# Side-chain replacements in a minibinder against a GIY-YIG domain protein

A lone tyrosine, set on a strand, stands out among the many arginines and lysines of this binding site. The target is a GIY-YIG catalytic domain-containing protein from Herpetosiphon, and the binder is a 94-residue minibinder.

Target sequence: MEDQLIPLLRPMTIVPVANLIDQRNAVPAESGIYGWWFKTLPPQVPSAGCLQVDDWTLLHIGISPSGHNPKTTRHLRHRLNDHLSGGANRSTLRMSLGCLLSEQLNLCLAPHGASKYLTFGAGEQRLSHWLTQHTGISWMLHSQPWELKPIILKQYSLPLNINNNDHPFVATLKRLREQAKLQARLE

Starting binder sequence: GYLRFLEENQSDPERIARFFGESLRKFGERRVRSPEAKVALYYAINQMEDLFDEDDIGNHSFEGLDYAQQQAELARRFLESQGFDADAFFAELR

Structure prediction before any mutation:
């Protein structure tokens, strides 16, 4: 098992997000697991025990598809595109990072459109730029990634994962997210 | 009605999350009277939308249900856990 995880957790090459802006098809349209690596820690995020490769720190993993659904058309490329160019309403990672970076990037979570979904509005572009400047990804293909994700969450320090994660930062991250979401809906 | 919407959007968990969150907002805003109840409603809306996050959908088991029925059952269990009248909620989605 550990040898099959090397492309994800001990990659020879982490692909900077800057290199993916014009080459999204470099990420396969297939099922699998991705890792999100950071050259700059977002505010408050601890790095103790996190995997490191050179100056990159692994803070988050995710999967696509999320579970056994025989009708799903979701795959890694879709999920990475949600994180890279979607709004916070389509990406748990963007919501978390935007809450953490809100002061640094002058971000304000607010309802938008007739359906009142929560995004950072124009600030989403500043968040996307930050991702380009400070992050990179690794991945591995797997036909049933939902079987591997819980195992990895148990064994590794991943402070930016929330559900099914025992990391001590989860409570802080949940609190920051809920405070921002509640304030956005009440104002 | 709503089962057809869920079936047609099964590849878009964000649309499903927004559908249930918006539905709960409309349902609850007609029924809450106090600032405290309004805060509780908005907290519940945030939690409902989080249930349908793509990273978490596969963590639930609903033996004998198709995909749309599973999504509706997930929402029903959440509503009941928060003290909402789930039958009334779904009746309004028709």
């Amino acid at each position: 098992m550990e040898d099959q995880l090397i492309p994800l957790l001990r990659p020879m090459t982490i692909v900077p997000v800057a290199n993916l802006i014009d080459q999204r098809n470099a990420v396969p349209a297939e099922s699998g697991i991705y890792g999100w690596w950071f050259k700059t820690l977002p505010p408050q995020v601890p790095s103790a025990g996190c995997l490191q490769v050179d100056d990159w720190t692994l803070l988050h993993i995710g999967i696509s598809p999320s579970g056994h659904n025989p009708k799903t058309t979701r795959h890694l490329r879709h999920r990475l595109n949600d994180h890279l160019s979607g709004g916070a309403n389509r990406s748990t990672l963007r919501m978390s990072l935007g809450c953490l970076l809100s002061e640094q990037l002058n971000l304000c979570l607010a309802p938008h459109g007739a359906s009142k979904y929560l995004t950072f509005g124009a600030g989403e572009q500043r968040l996307s730029h930050w991702l380009t400047q400070h992050t990179g990804i690794s991945w591995m293909l797997h036909s049933q990634p939902w079987e591997l994700k819980p195992i990895i969450l148990k064994q590794y320090s991943l402070p930016l994962n929330i559900n099914n994660n025992d990391h001590p930062f989860v409570a802080t991250l949940k609190r920051l997210r809920e405070q921002a979401k509640l304030q956005a809906r009440l104002e | 009605g709503y089962l057809r919407f869920l079936e047609e959007n099964q590849s878009d968990p964000e649309r499903i999350a927004r559908f249930f969150g918006e539905s709960l907002r409309k349902f609850g805003e007609r029924r809450v009277r106090s600032p405290e109840a309004k805060v509780a409603l908005y907290y519940a809306i945030n939690q409902m939308e989080d249930l349908f996050d793509e990273d978490d959908i596969g963590n639930h088991s609903f033996e004998g249900l198709d995909y749309a029925q599973q999504q509706a059952e997930l929402a029903r269990r959440f509503l009941e856990s928060q003290g909402f009248d789930a039958d009334a909620f779904f009746a309004e989605l028709r």

Every structure and outcome here is a computed prediction, untested by experiment. Each mutant is made from, and compared with, the current lead, meaning the best design so far. The starting binder is the first lead, and all replacements are in the binder.

## Asp53Asn

Q: Will Asp53Asn, in a loop, let the binder engage the target more strongly?

A: No, it is predicted to bind less strongly. Asp53 forms a salt bridge with target Arg79 and a hydrogen bond with target Thr92, whereas the mutant cannot be placed reliably. Asparagine keeps the size but drops the charge, so the charge probably matters.

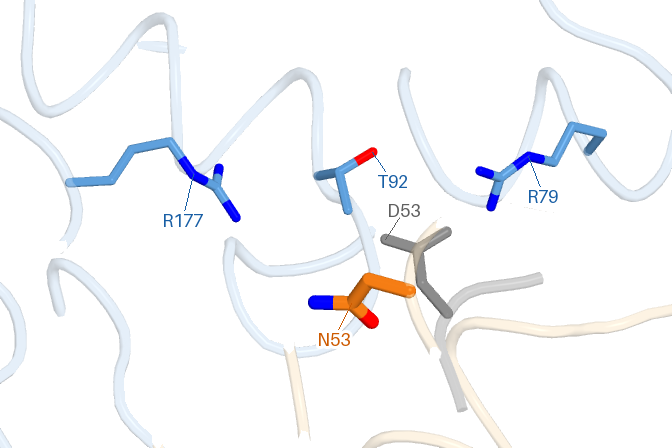
Asp53Asn, with the old side chain in gray, the new one in orange, and target Arg79, Thr92 and Arg177 in blue. In every panel, a dashed line is a polar contact in that particular model; some don't hold up in repeat predictions, and the text doesn't count them.

## Tyr42Asp/Ile45Glu/Glu54Met

Q: Is Tyr42Asp/Ile45Glu/Glu54Met affinity-enhancing, affinity-reducing or neutral?

A: Sharply affinity-reducing, by prediction. In helix 3 of the lead, Tyr42 rests against target Arg185 and Leu186, and Ile45 grazes that arginine. The binder's loop residue Glu54 pairs with target Arg74 and Arg79. The mutant has no dependable docking. Lost packing and lost charge pairing are both plausible causes, but they cannot be separated.

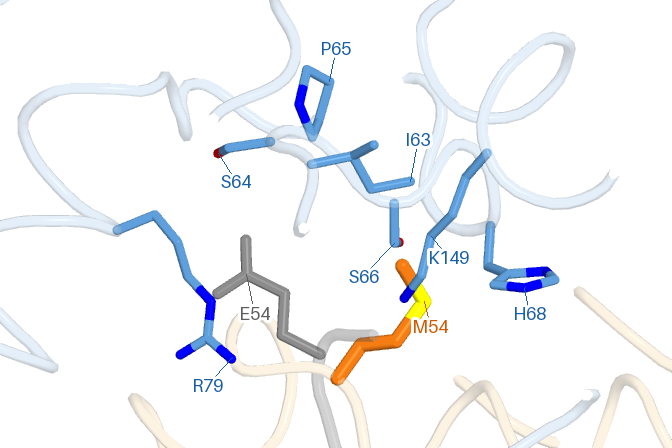
Glu54Met, with target residues including Ser64, Ser66 and Arg79.

## Ser11Asp

Q: What is the binding verdict on the loop replacement Ser11Asp?

A: Favorable: stronger binding is predicted, and this mutant becomes the current lead. Ser11 skims the target loop from Lys71 to Arg74, while Asp11 only brushes Lys71. The binder repositions, and its Asp12 and Glu14 lose contact with target Arg90. An acid may suit these basic surroundings, but the direct contacts do not explain the gain.

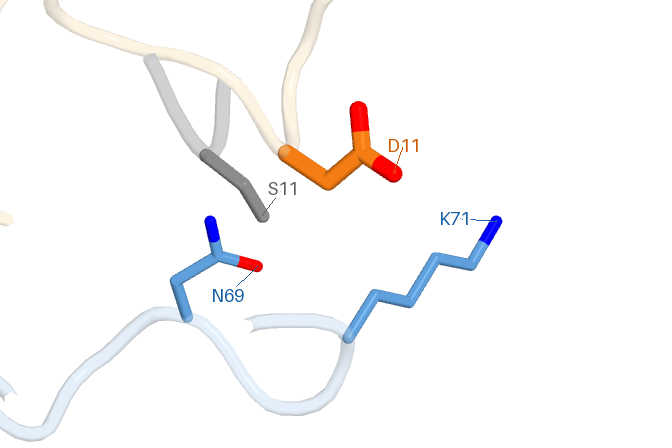
Ser11Asp near target Asn69 and Lys71, with the old binder overlaid on the new pose.

## Glu49Tyr

Q: Will Glu49Tyr, in helix 3, strengthen the binder's hold?

A: No, the predicted hold is far weaker. Glu49 makes a salt bridge with target Arg185, and with tyrosine there, no trustworthy complex emerges. A bulky, neutral ring cannot reproduce that ion pair, which is the likely problem.

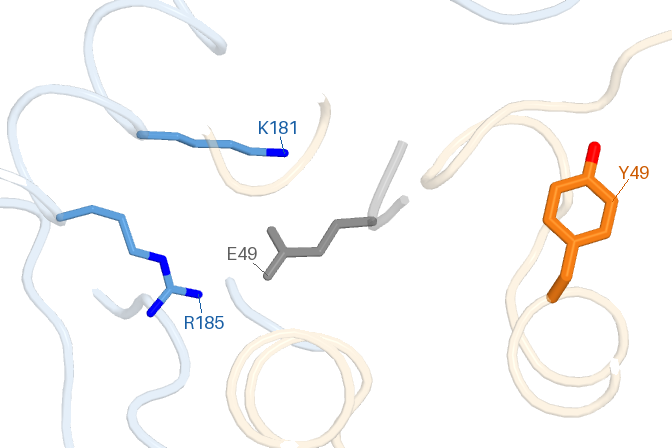
Glu49Tyr beside target Lys181 and Arg185, with the mutant overlaid on the earlier design's pose.

## Asn46Asp

Q: Does Asn46Asp, in helix 3, enhance affinity, reduce it or leave it alone?

A: It reduces predicted affinity. Both side chains lie against target Lys181, but the binder moves. Its Glu7 and Gln10 gain contacts at target Lys71, with Gln10 also reaching target Asn69. Meanwhile binder Arg25 leaves target Lys116, and binder Asp55 loses its salt bridge to target Lys149. Repulsion from the target's nearby Glu178 might explain why an added acid fares poorly here.

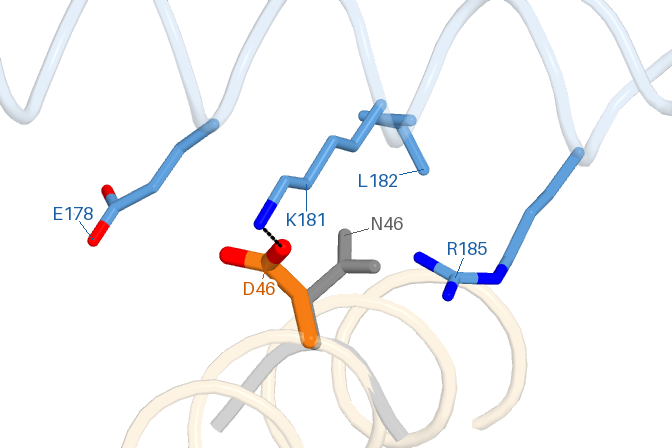
Asn46Asp with target Glu178, Lys181, Leu182 and Arg185.

## Glu54Ser

Q: What is the verdict on Glu54Ser?

A: Unfavorable: modelled binding is weaker. In the current lead, Glu54 hydrogen-bonds through its backbone to target Arg79 and Thr92, and also bonds to the backbone of target Ile162 and Asn163. Serine retains only a glancing contact with Asn163, and as the binder resettles, its Asp55 parts from target Lys149. Serine seems too short to stand in for glutamate, and it lacks the charge.

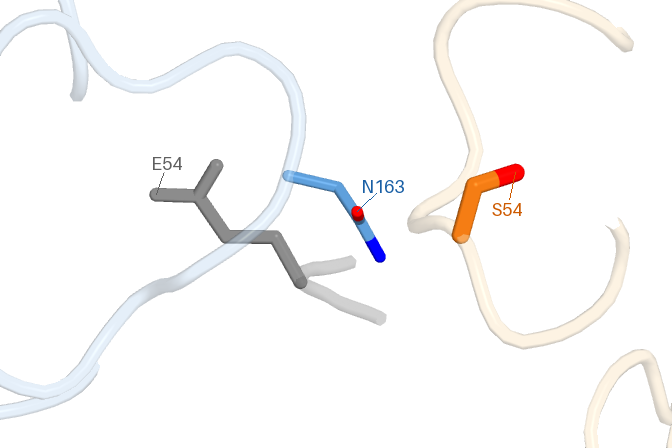
Glu54Ser near target Asn163, with the old binder overlaid on the new pose.

## Asp55Pro

Q: Will the loop replacement Asp55Pro make the binder engage more strongly?

A: No, weaker engagement is expected. The salt bridge from Asp55 to target Lys149 gives way to a faint contact between proline and target Ser66. The binder shifts, bringing its Glu14 against target Arg90. Proline removes a charge and restricts the backbone, and either effect could be responsible.

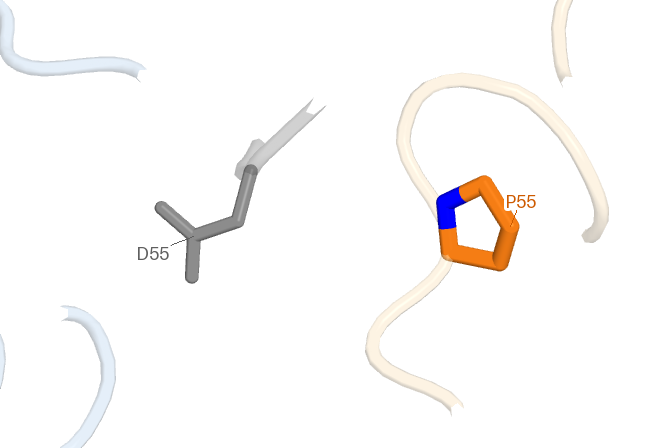
Asp55Pro, with the old binder overlaid on the new pose and no target residue close enough to draw.

## Asp11Ile/Tyr43Pro/Glu54Met

Q: Should Asp11Ile/Tyr43Pro/Glu54Met be classed as affinity-enhancing, affinity-reducing or neutral?

A: Strongly affinity-reducing in the prediction. In the lead, Asp11 grazes target Lys71, Tyr43 leans on target Glu178, and Glu54 nestles among target Thr92, Ile162 and Asn163. The mutant's placement is uncertain. Proline may disrupt helix 3, and methionine cannot match glutamate's polar contacts, but no single replacement can be blamed.

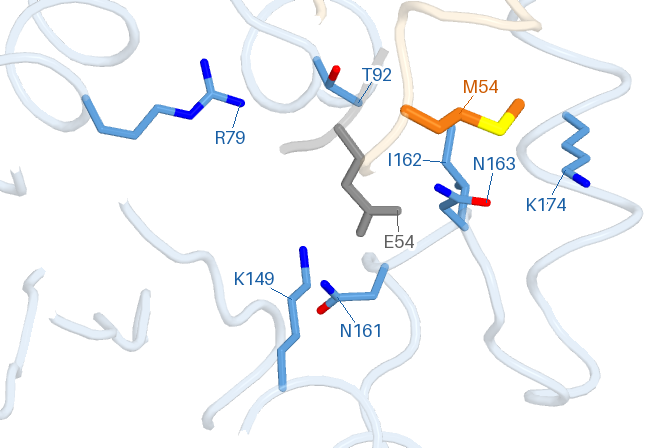
Glu54Met, with target residues including Arg79, Thr92, Ile162 and Asn163.

## Tyr43Arg

Q: What is the binding verdict on Tyr43Arg, in helix 3?

A: Very favorable: predicted binding is much stronger, and this becomes the current lead. Where tyrosine simply rests on target Glu178, arginine forms a salt bridge with it and lies against target Leu182. In the altered pose, binder Glu7 and Gln10 engage the target loop bearing Asn69 and Lys71, while binder Asp55 releases target Lys149. Arginine's charge, its long flexible stem and the repositioning may all contribute.

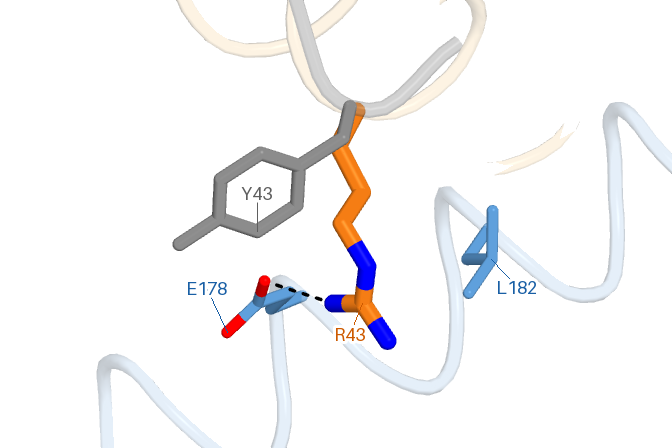
Tyr43Arg with target Glu178 and Leu182.

## Val39Trp/Tyr42Trp/Tyr67Leu

Q: Will Val39Trp/Tyr42Trp/Tyr67Leu give a stronger grip on the target?

A: No, the computed grip is far weaker. In helix 3, Trp39 keeps valine's contacts with target Leu182 and Leu186, while Trp42 keeps target Arg185 but loses Leu186. In helix 4, Leu67 trades tyrosine's light touch on target Asn69 for contacts with target Gly67 and His68. Binder Glu7 and Gln10 lose target Lys71, although new hydrogen bonds form elsewhere. The tryptophans may be too bulky, but none of the replacements is tested alone.

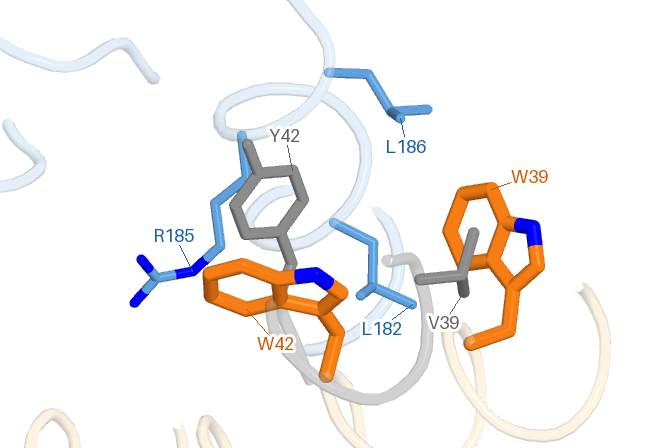
Tyr42Trp and Val39Trp with target Leu182, Arg185 and Leu186.

## Glu14Ala/Arg18Glu/Asp56Asn

Q: Is Glu14Ala/Arg18Glu/Asp56Asn affinity-enhancing, affinity-reducing or neutral?

A: Greatly affinity-enhancing, as modelled, and all three replacements pass into the current lead. In helix 2, Ala14 still touches target Arg90 but gives up glutamate's salt bridge to it and hydrogen bond to target Asn89. Glu18 keeps arginine's contact with target Tyr117, the site's lone tyrosine, and adds a hydrogen bond to target Ser115. Loop residue 56 stays against target Asn163.

Elsewhere, binder Arg25 bonds to the backbone of target Ala114, and binder Arg43 loses its salt bridge to target Glu178, so that pair appears dispensable. Reversing the charge at position 18 may suit a basic target, but the credit belongs to the set.

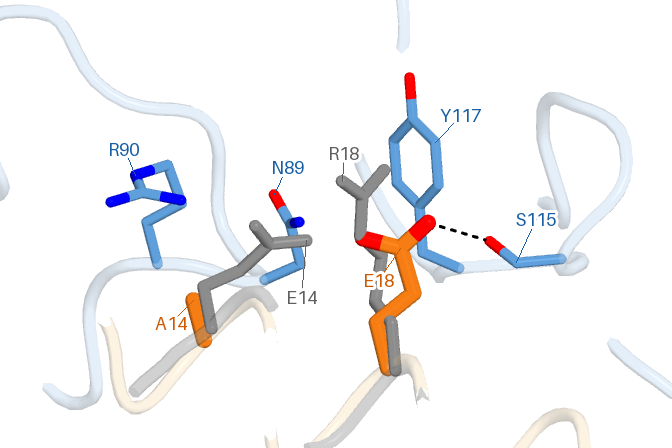
Glu14Ala and Arg18Glu with target Asn89, Arg90, Ser115 and Tyr117.

## Asp11Gly

Q: What is the verdict on Asp11Gly?

A: Indifferent: predicted binding hardly changes, and the lead keeps Asp11. The aspartate now hydrogen-bonds to target Thr72 and Thr73 and lies against target Arg74, which glycine only skims. Those bonds may be worth little more than bonds to water, or glycine's flexibility may offset their loss.

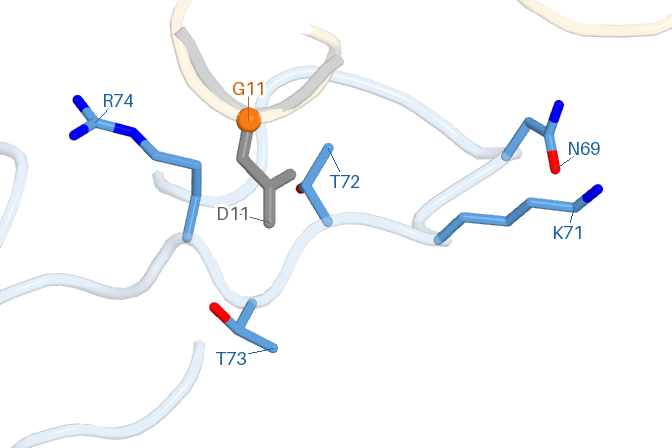
Asp11Gly with target Asn69, Lys71, Thr72, Thr73 and Arg74.

## Asp55Ser

Q: Will Asp55Ser let the binder engage the target more strongly?

A: No, less strongly, according to the prediction. In this lead, Asp55 forms a salt bridge with target Arg79 and a hydrogen bond with target Thr92. Serine bonds to target Thr92 and Asn163 but cannot supply the ion pair. Together with the proline result, this suggests that position 55 needs its negative charge.

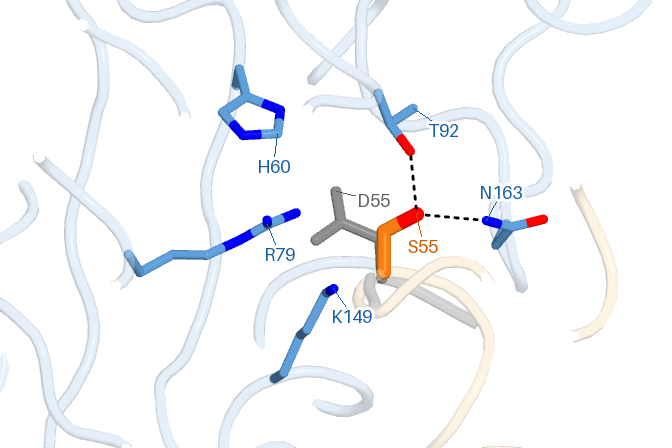
Asp55Ser, with target residues including Arg79, Thr92 and Asn163.

## Tyr67Phe

Q: Does Tyr67Phe count as affinity-enhancing, affinity-reducing or neutral?

A: Neutral for predicted affinity, so Tyr67 stays. Tyrosine sits against target Asn69, while phenylalanine scarcely reaches it. The hydroxyl and the closer contact apparently add little.

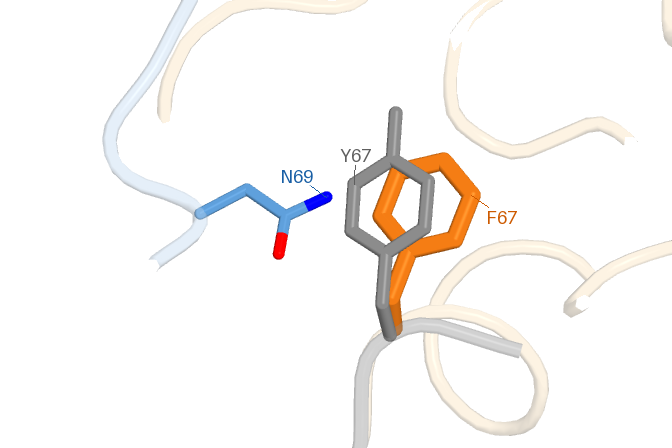
Tyr67Phe beside target Asn69.

## Asp11Gly/Arg43Lys/Asn56Phe

Q: What is the binding verdict on Asp11Gly/Arg43Lys/Asn56Phe?

A: Unfavorable: weaker binding is expected. Gly11 again gives up the hydrogen bonds to target Thr72 and Thr73. Lys43 meets target Leu182 as arginine does, and Phe56 has looser contact than asparagine with target Asn163. Binder Pro13 and Asp53 gain some packing. Since Asp11Gly alone is neutral, the loss probably involves Lys43, Phe56 or both.

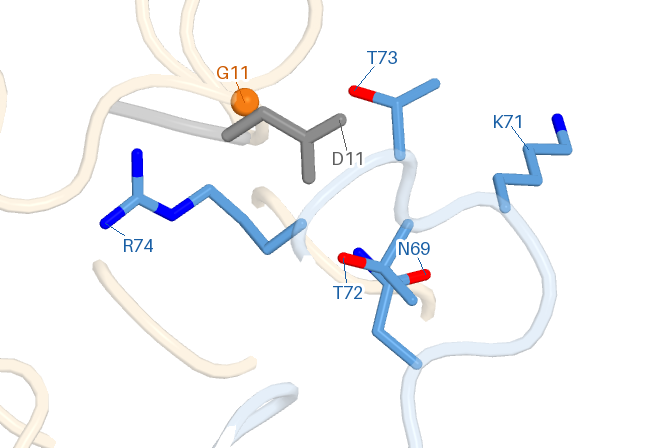
Asp11Gly, with target residues including Thr72, Thr73 and Arg74.

## What this target wants from a binder

The best design overall is Ser11Asp/Glu14Ala/Arg18Glu/Tyr43Arg/Asp56Asn, which is predicted to bind far better than the start.

Its sequence: GYLRFLEENQDDPARIAEFFGESLRKFGERRVRSPEAKVALYRAINQMEDLFDEDNIGNHSFEGLDYAQQQAELARRFLESQGFDADAFFAELR

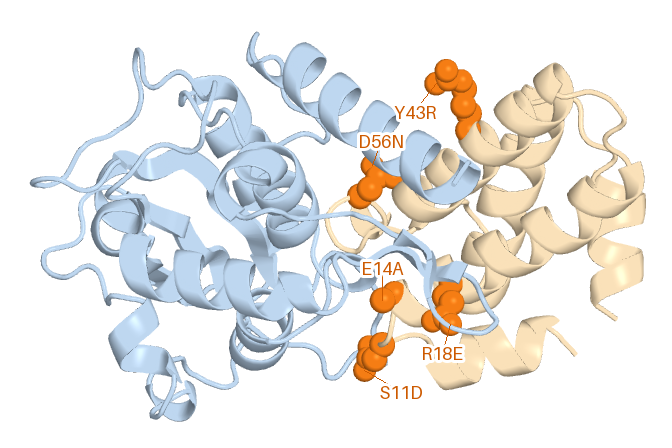
The whole final complex, with the target in pale blue, the binder in pale orange and side chains that differ from the start as orange spheres.

The predictions favor an acidic binder loop, with Asp53, Glu54 and Asp55 facing the target patch of Arg74, Arg79 and Thr92. In helix 3, they favor Glu49 paired with target Arg185, neutral asparagine at 46, and arginine at 43 beside target Leu182. Binder Val39 and Tyr42 supply packing there, and Asp50, which is never varied, pairs with target Arg177 and Lys181.

Binder Ala14, Glu18 and Asn56 are favored as a group, with Glu18 against target Ser115 and Tyr117. In the best design, position 11 accepts aspartate or glycine, and position 67 accepts tyrosine or phenylalanine.

The predictions argue against removing the acids at binder positions 49 and 53 to 55, and against adding one at 46, however basic the site looks overall. Proline at 43, acids at 42 and 45, and tryptophans at 39 and 42 also warrant caution, though they are seen only in combined mutants.